Researcher: The target is a PIN domain-containing protein from Katanobacteria.

Target sequence: MDIFIDASAFIALWNADDTNHKAAITKSQTLVQENAQVFTSNIVVCEVLTVLSLRISKQKALEFGETVFDNGLNVVLIDEDLQHDSWEIFRKIAGKNVSFFDCTAFALMQSVDVKKVFSFDQDFKKQGFYLV

Starting binder: RRSRAARRIRRFYRRYREIFSGSRSFGSLFFFATFAASNGDIREAIVLLEKGIRILARRLKSGDLTPEQRRALEELYRDFKRLLRELEEEMRR

A model of the two together, with the target as the first chain:
Amino acid sequence: MDIFIDASAFIALWNADDTNHKAAITKSQTLVQENAQVFTSNIVVCEVLTVLSLRISKQKALEFGETVFDNGLNVVLIDEDLQHDSWEIFRKIAGKNVSFFDCTAFALMQSVDVKKVFSFDQDFKKQGFYLV
Amino acid sequence: RRSRAARRIRRFYRRYREIFSGSRSFGSLFFFATFAASNGDIREAIVLLEKGIRILARRLKSGDLTPEQRRALEELYRDFKRLLRELEEEMRR
Repeated sequence: MDIFIDASAFIALWNADDTNHKAAITKSQTLVQENAQVFTSNIVVCEVLTVLSLRISKQKALEFGETVFDNGLNVVLIDEDLQHDSWEIFRKIAGKNVSFFDCTAFALMQSVDVKKVFSFDQDFKKQGFYLV
Repeated sequence: RRSRAARRIRRFYRRYREIFSGSRSFGSLFFFATFAASNGDIREAIVLLEKGIRILARRLKSGDLTPEQRRALEELYRDFKRLLRELEEEMRR
């Protein structure tokens, strides 16, 4: 079964000072043990590179990028149709803390009928996804 | 060194990308193995990669391979075993 990985999980994995770091490591080990098929989006990768670079260091961002781009992690493109769907979701969600980036993840997961997400962001649960 | 182990794993995946790209499970496996190595956990990276070499060993036993496919997978298998030995050496340093 496919599992979407959002930015909060990647940031938790690559930042040893993140409050969710240990939980992220444990969950990643569980996903591998269960032979989980993981994927993410180009928007998530952009967000993580930016956050790691600004909040930690350029070197940490480079380590993440090399791990993503040099291996076979499935990175799905948010195309024009998904961008439109993301905008419609963004318009309808009332919460001020739900970013447009989150809406791109919701739109993608809905479009491929994936219910499971590796994330520490409770907004996924509020939108009916299952936090693994 | 943690970054050196991660670079070895990435280079190995790239060298055999065409063979690996036929299975999304190898992509996920190598992503997490590279992450473990970059986080200093070379032992975890080895454990993950040992799962990959076991999958390959089963394919080599299956009998569904053309001679060309078998030769390619045998070369990959030998290089995969070499990668594991190099990581074990790096872990002991």

Modeller: All structures and binding effects here are computed and would need confirming by experiment.

Researcher: The binder's Arg14, in helix 1, forms a salt bridge with target Asp70, and its Glu44, in helix 3, grazes target Gln29. Would Arg14 to Met with Glu44 to Asp be a predicted gain or loss?

Modeller: A loss. Met14 still meets Asp70 but cannot pair with its charge, while Asp44 remains marginal. The missing bridge is the likelier cause, though the mutations come together.

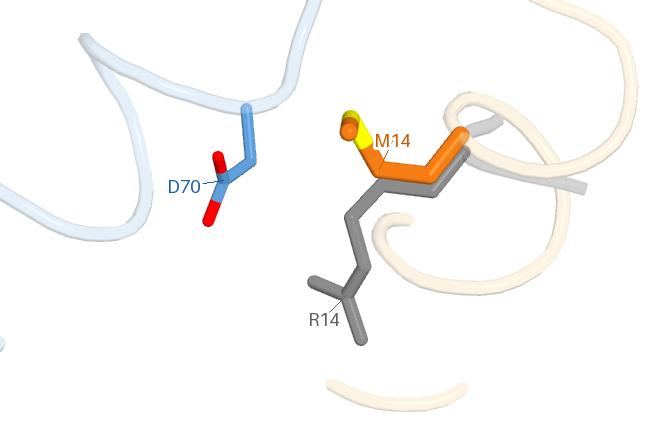
Arg14 to Met beside target Asp70, with the old side chain gray, the new one orange and target residues blue. Only one of the repeated predictions is pictured each time, with dashes for its possible hydrogen bonds; the discussion ignores those that don't recur across predictions.

Researcher: Binder Ser38, in helix 2, has no lasting target contact. Gain, loss or no change from Ser38 to Arg?

Modeller: No predicted change. Arg38 forms a salt bridge with target Glu63, but solvent exposure may offset its value. The starting design remains the incumbent.

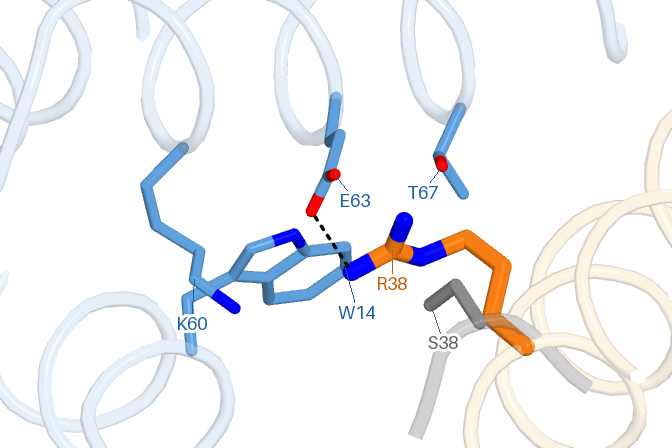
Ser38 to Arg, with target Trp14, Lys60, Glu63 and Thr67.

Researcher: Binder Phe31, in helix 2, nestles against target Phe10, Trp14, Thr67, Val68 and Leu73. Suppose Phe31 to Thr were present. Would predicted binding be poorer?

Modeller: Yes, poorer. Thr31 only skims target Thr67, Asn71 and Leu73. It is probably too small and polar to fill this hydrophobic pocket.

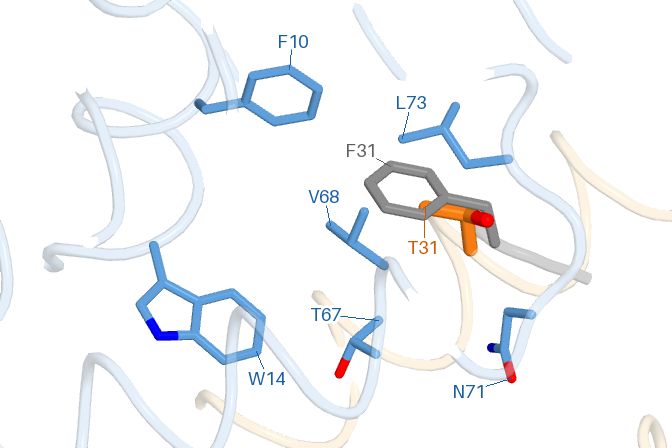
Phe31 to Thr, with target Phe10, Trp14, Thr67, Val68 and Leu73.

Researcher: Binder Ser28, in helix 2, hydrogen-bonds to the backbone of target Val38. Would Ser28 to Thr be a gain or a loss?

Modeller: A predicted gain, making this mutant the incumbent. Thr28 keeps the bond and also rests against Val38, presumably through its extra methyl group. Binder Lys51 also settles against target Val32.

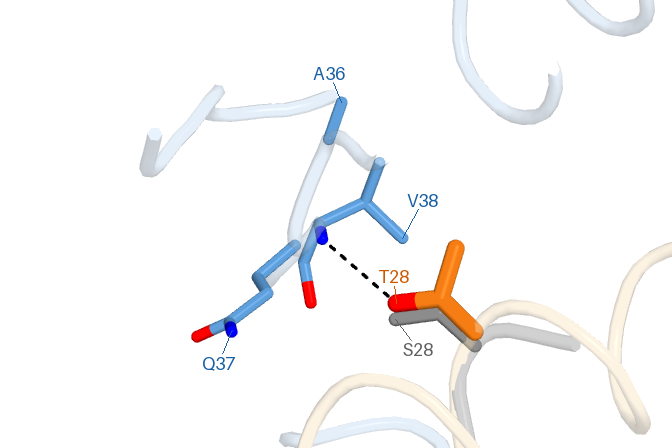
Ser28 to Thr, with target Ala36, Gln37 and Val38.

Researcher: Binder Arg10, in helix 1, lies against target Glu66 and Asp70, forming a salt bridge with the latter. Gain, loss or no change from Arg10 to Lys?

Modeller: No change is predicted, so Arg stays. Lys10 bridges to Glu66 and still touches Asp70, suggesting that either positive side chain suits this acidic patch.

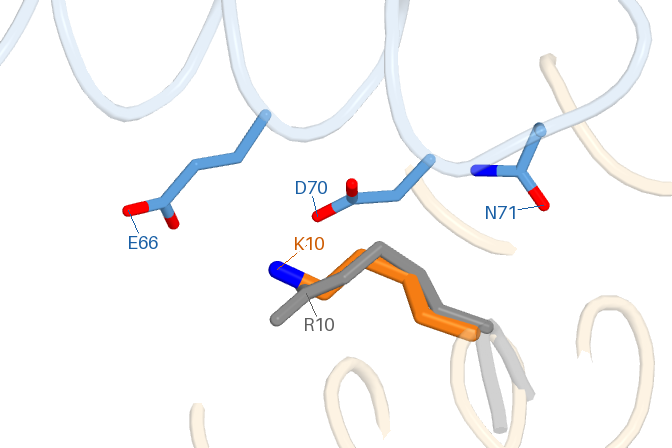
Arg10 to Lys, with target Glu66, Asp70 and Asn71.

Researcher: Binder Phe32, in helix 2, contacts target Ser28, Val32 and Val38. With Phe32 to Tyr, would binding be poorer?

Modeller: Yes, far poorer in prediction, and the binder cannot be placed reliably. Tyrosine's hydroxyl may end up among nonpolar groups without a hydrogen-bond partner.

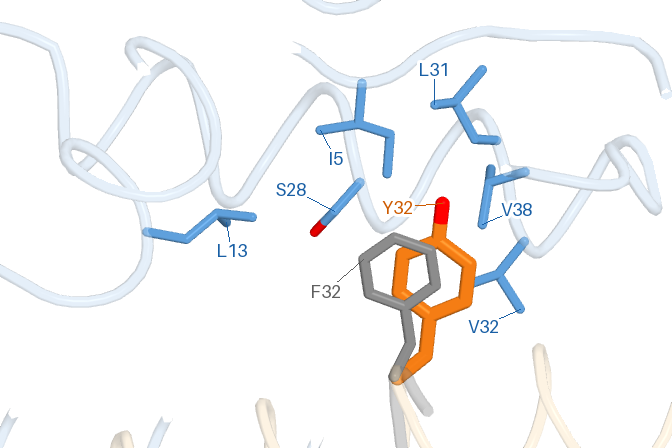
Phe32 to Tyr, with target Ile5, Leu13, Ser28, Val32 and Val38.

Researcher: In the incumbent, Ser25 in helix 2 brushes target Gln37, and Glu44 leans on target Gln29. Would Ser25 to Thr with Glu44 to Gln be a gain or a loss?

Modeller: A computed gain, and both carry forward. Thr25 hydrogen-bonds to Gln37, while Gln44 keeps the Gln29 contact without a negative charge. Either could be responsible.

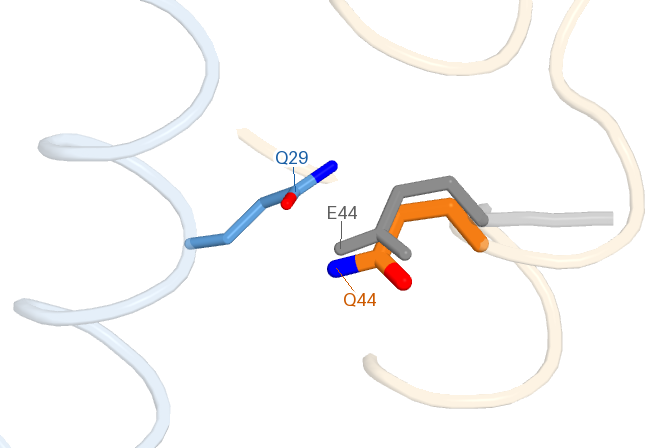
Glu44 to Gln beside target Gln29.

Researcher: Binder Ile9, in helix 1, grazes target Asn71, and Gly27, in helix 2, grazes target Gly72 and Leu73. Gain, loss or no change from Ile9 to Leu with Gly27 to Val?

Modeller: A large predicted loss. Leu9 makes no sustained contact and Val27 only faint ones. Binder Tyr13 leaves target Gly72, and Thr25 loses its bond to target Gln37. Bulk at 27 may nudge the binder out of place, though Leu9 could contribute.

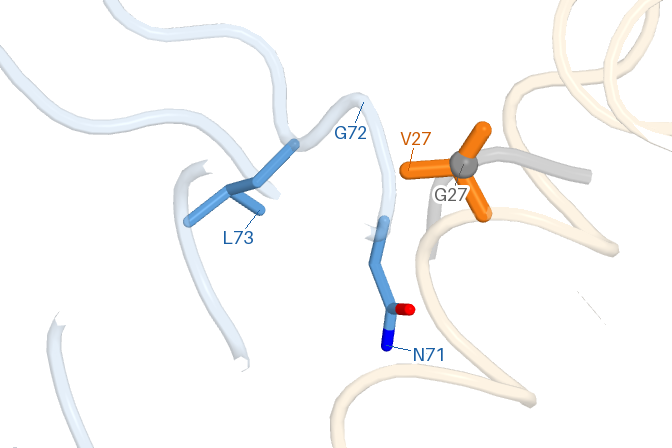
Gly27 to Val, with target Asn71, Gly72 and Leu73.

Researcher: Binder Tyr13, in helix 1, covers target Asn71 and Gly72, and Arg14 bridges to target Asp70. Given Tyr13 to Leu with Arg14 to Lys, would binding be poorer?

Modeller: Yes, it is predicted to be. Both new residues merely skim Asp70. The ring's packing and the salt bridge vanish together, so either loss may matter. Keeping the positive charge does not preserve the bridge here.

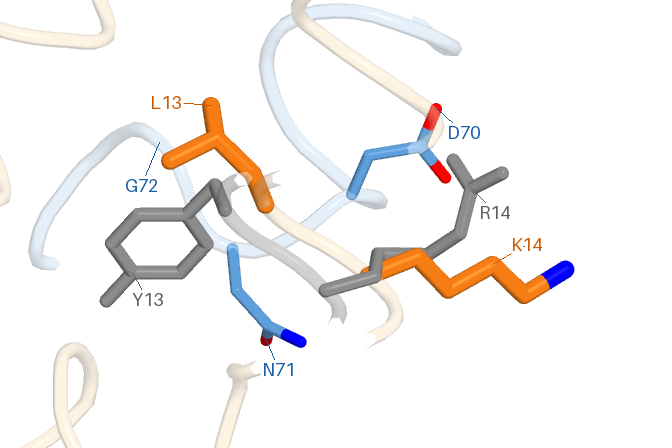
Tyr13 to Leu and Arg14 to Lys, with target Asp70, Asn71 and Gly72.

Researcher: Binder Gly27 sits near target Gly72 and Leu73, and Gln44 rests on target Gln29. Would Gly27 to Leu with Gln44 to His be a gain or a loss?

Modeller: A large modelled loss. Leu27 presses on Gly72 and His44 retains Gln29, but binder Arg10 loses its bridge to target Asp70. Both mutants that enlarge Gly27 fare much worse, suggesting little room beside this target loop, though neither isolates it.

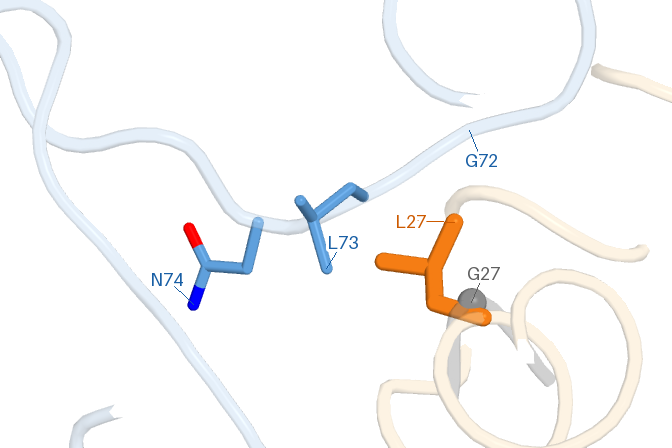
Gly27 to Leu, with target Gly72, Leu73 and Asn74.

Researcher: Binder Phe35, in helix 2, lies against target Leu13, Trp14 and Ile25. Gain, loss or no change from Phe35 to Leu?

Modeller: A predicted loss. Leu35 keeps Leu13 and Trp14 but misses Ile25. It is still hydrophobic, yet apparently too short to span the patch.

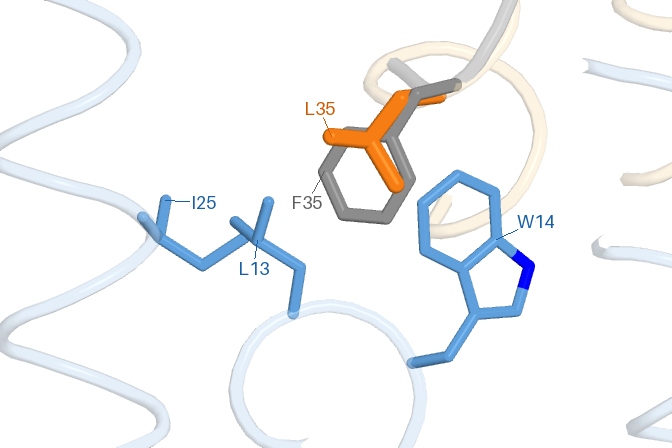
Phe35 to Leu, with target Leu13, Trp14 and Ile25.

Researcher: Binder Arg24, in helix 2, bridges to target Asp2 and touches target Gln37, while Phe31 fills its pocket. Suppose Arg24 to Ser and Phe31 to Leu were present. Would binding be poorer?

Modeller: Yes, far poorer in the model. Ser24 hydrogen-bonds to Gln37 but gives up the salt bridge, and Leu31 keeps only target Leu73. Binder Phe32 and Phe35 also lose packing. An underfilled pocket fits the Thr31 result, but the lost bridge may share the blame.

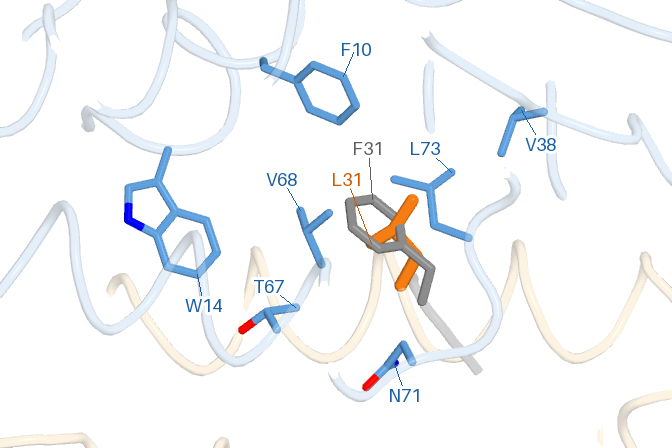
Phe31 to Leu, with target Phe10, Trp14, Thr67, Val68 and Leu73.

Researcher: Would Phe31 to His, in that same pocket around target Phe10 and Trp14, be a gain or a loss?

Modeller: A large predicted loss, with no dependable placement of the binder. Histidine offers a ring, but a smaller, polar one that probably suits these greasy surroundings badly.

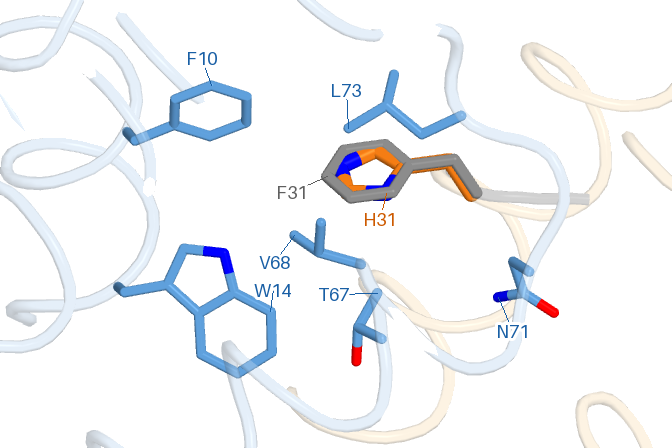
Phe31 to His, with target Phe10, Trp14, Thr67, Val68 and Leu73.

Researcher: Binder Thr28 touches target Val38 and bonds to its backbone, while neighbouring Leu29 brushes target Val32. Gain, loss or no change from Thr28 to Ser with Leu29 to Ala?

Modeller: A large computed loss, and the binding arrangement becomes uncertain. The starting design tolerates Ser28, so Leu29 may matter, perhaps by supporting the binder's fold. This pair cannot settle that.

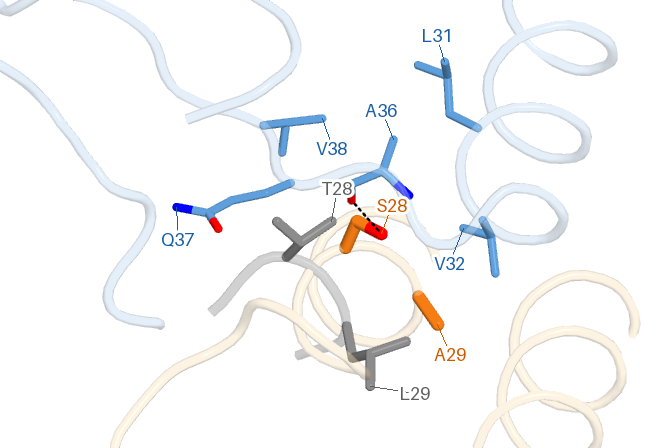
Thr28 to Ser and Leu29 to Ala, with target Leu31, Val32, Ala36, Gln37 and Val38.

Researcher: Binder Leu48, in helix 3, rests on target Val32. With Leu48 to Thr, would binding be poorer?

Modeller: No, it is predicted to be better, and this mutant becomes the incumbent. Thr48 rests on Val32 too, so the contacts do not explain the gain.

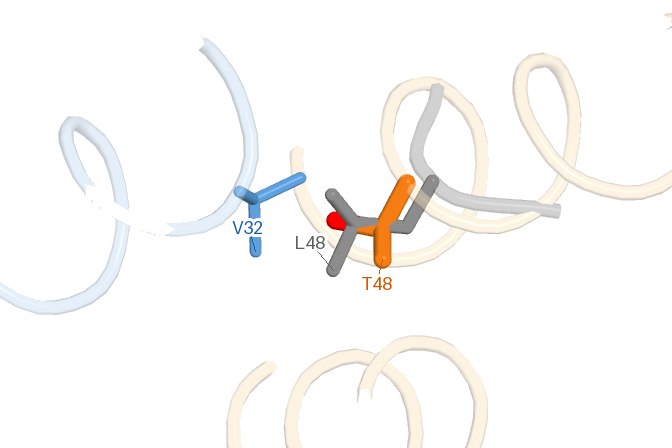
Leu48 to Thr beside target Val32.

Researcher: Binder Phe32 contacts target Ser28, Val32 and Val38, while Arg54, in helix 3, has no regular target partner. Would Phe32 to Trp with Arg54 to Ala be a gain or a loss?

Modeller: A predicted gain, and both are kept. Trp32 holds those contacts and adds target Ile5, Leu13 and Phe118, although binder Thr28 loses its hydrogen bond and Arg24 leaves target Gln37. Ala54 stays clear of the target. Fuller hydrophobic packing is the likely reason, though Trp32 is not isolated. The room for tryptophan suggests that tyrosine's problem is its hydroxyl rather than its size.

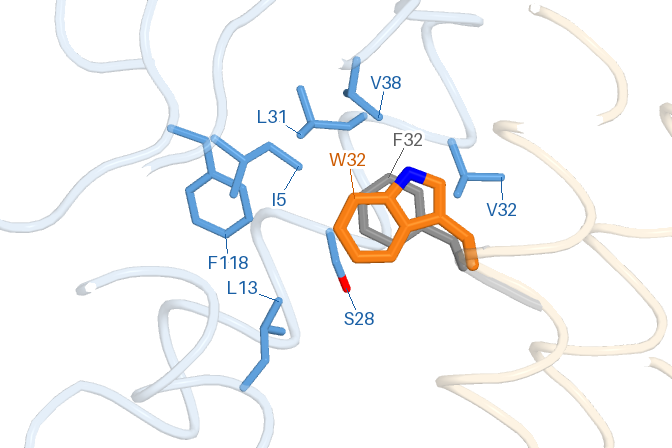
Phe32 to Trp, with target Ile5, Leu13, Ser28, Val32, Val38 and Phe118.

Researcher: Which design is best overall?

Modeller: That last mutant, with a confidently modelled interface and far better predicted binding than the start. It carries Ser25 to Thr, Ser28 to Thr, Phe32 to Trp, Glu44 to Gln, Leu48 to Thr and Arg54 to Ala.

Final binder: RRSRAARRIRRFYRRYREIFSGSRTFGTLFFWATFAASNGDIRQAIVTLEKGIAILARRLKSGDLTPEQRRALEELYRDFKRLLRELEEEMRR

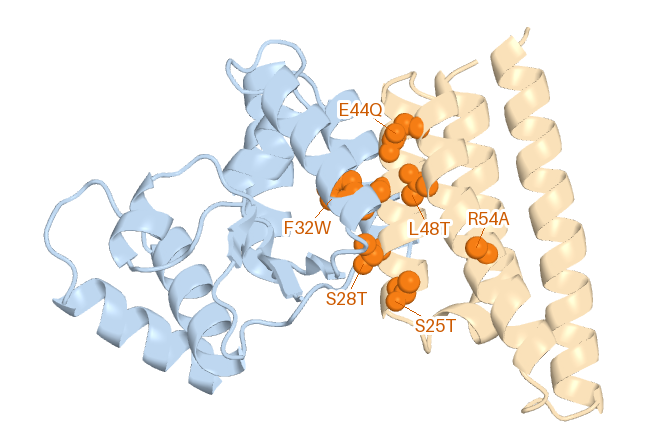
The final complex, with the target pale blue, the binder pale orange and side chains that differ from the start as orange spheres.

Researcher: What does this target want from a binder?

Modeller: The predictions favor large hydrophobic rings on binder helix 2: Phe31 by target Phe10 and Trp14, Trp32 reaching target Ile5 and Phe118, and Phe35 extending to target Ile25. Threonine suits binder positions 28 and 48, against target Val38 and Val32, and Arg or Lys at binder position 10 suits target Glu66 and Asp70.

Paired mutations more tentatively support binder Tyr13, Thr25, Leu29 and Gln44, plus Arg14 and Arg24 for target Asp70 and Asp2. The predictions argue against smaller or polar residues at binder position 31, tyrosine at 32, leucine at 35 and, probably, bulk in place of Gly27.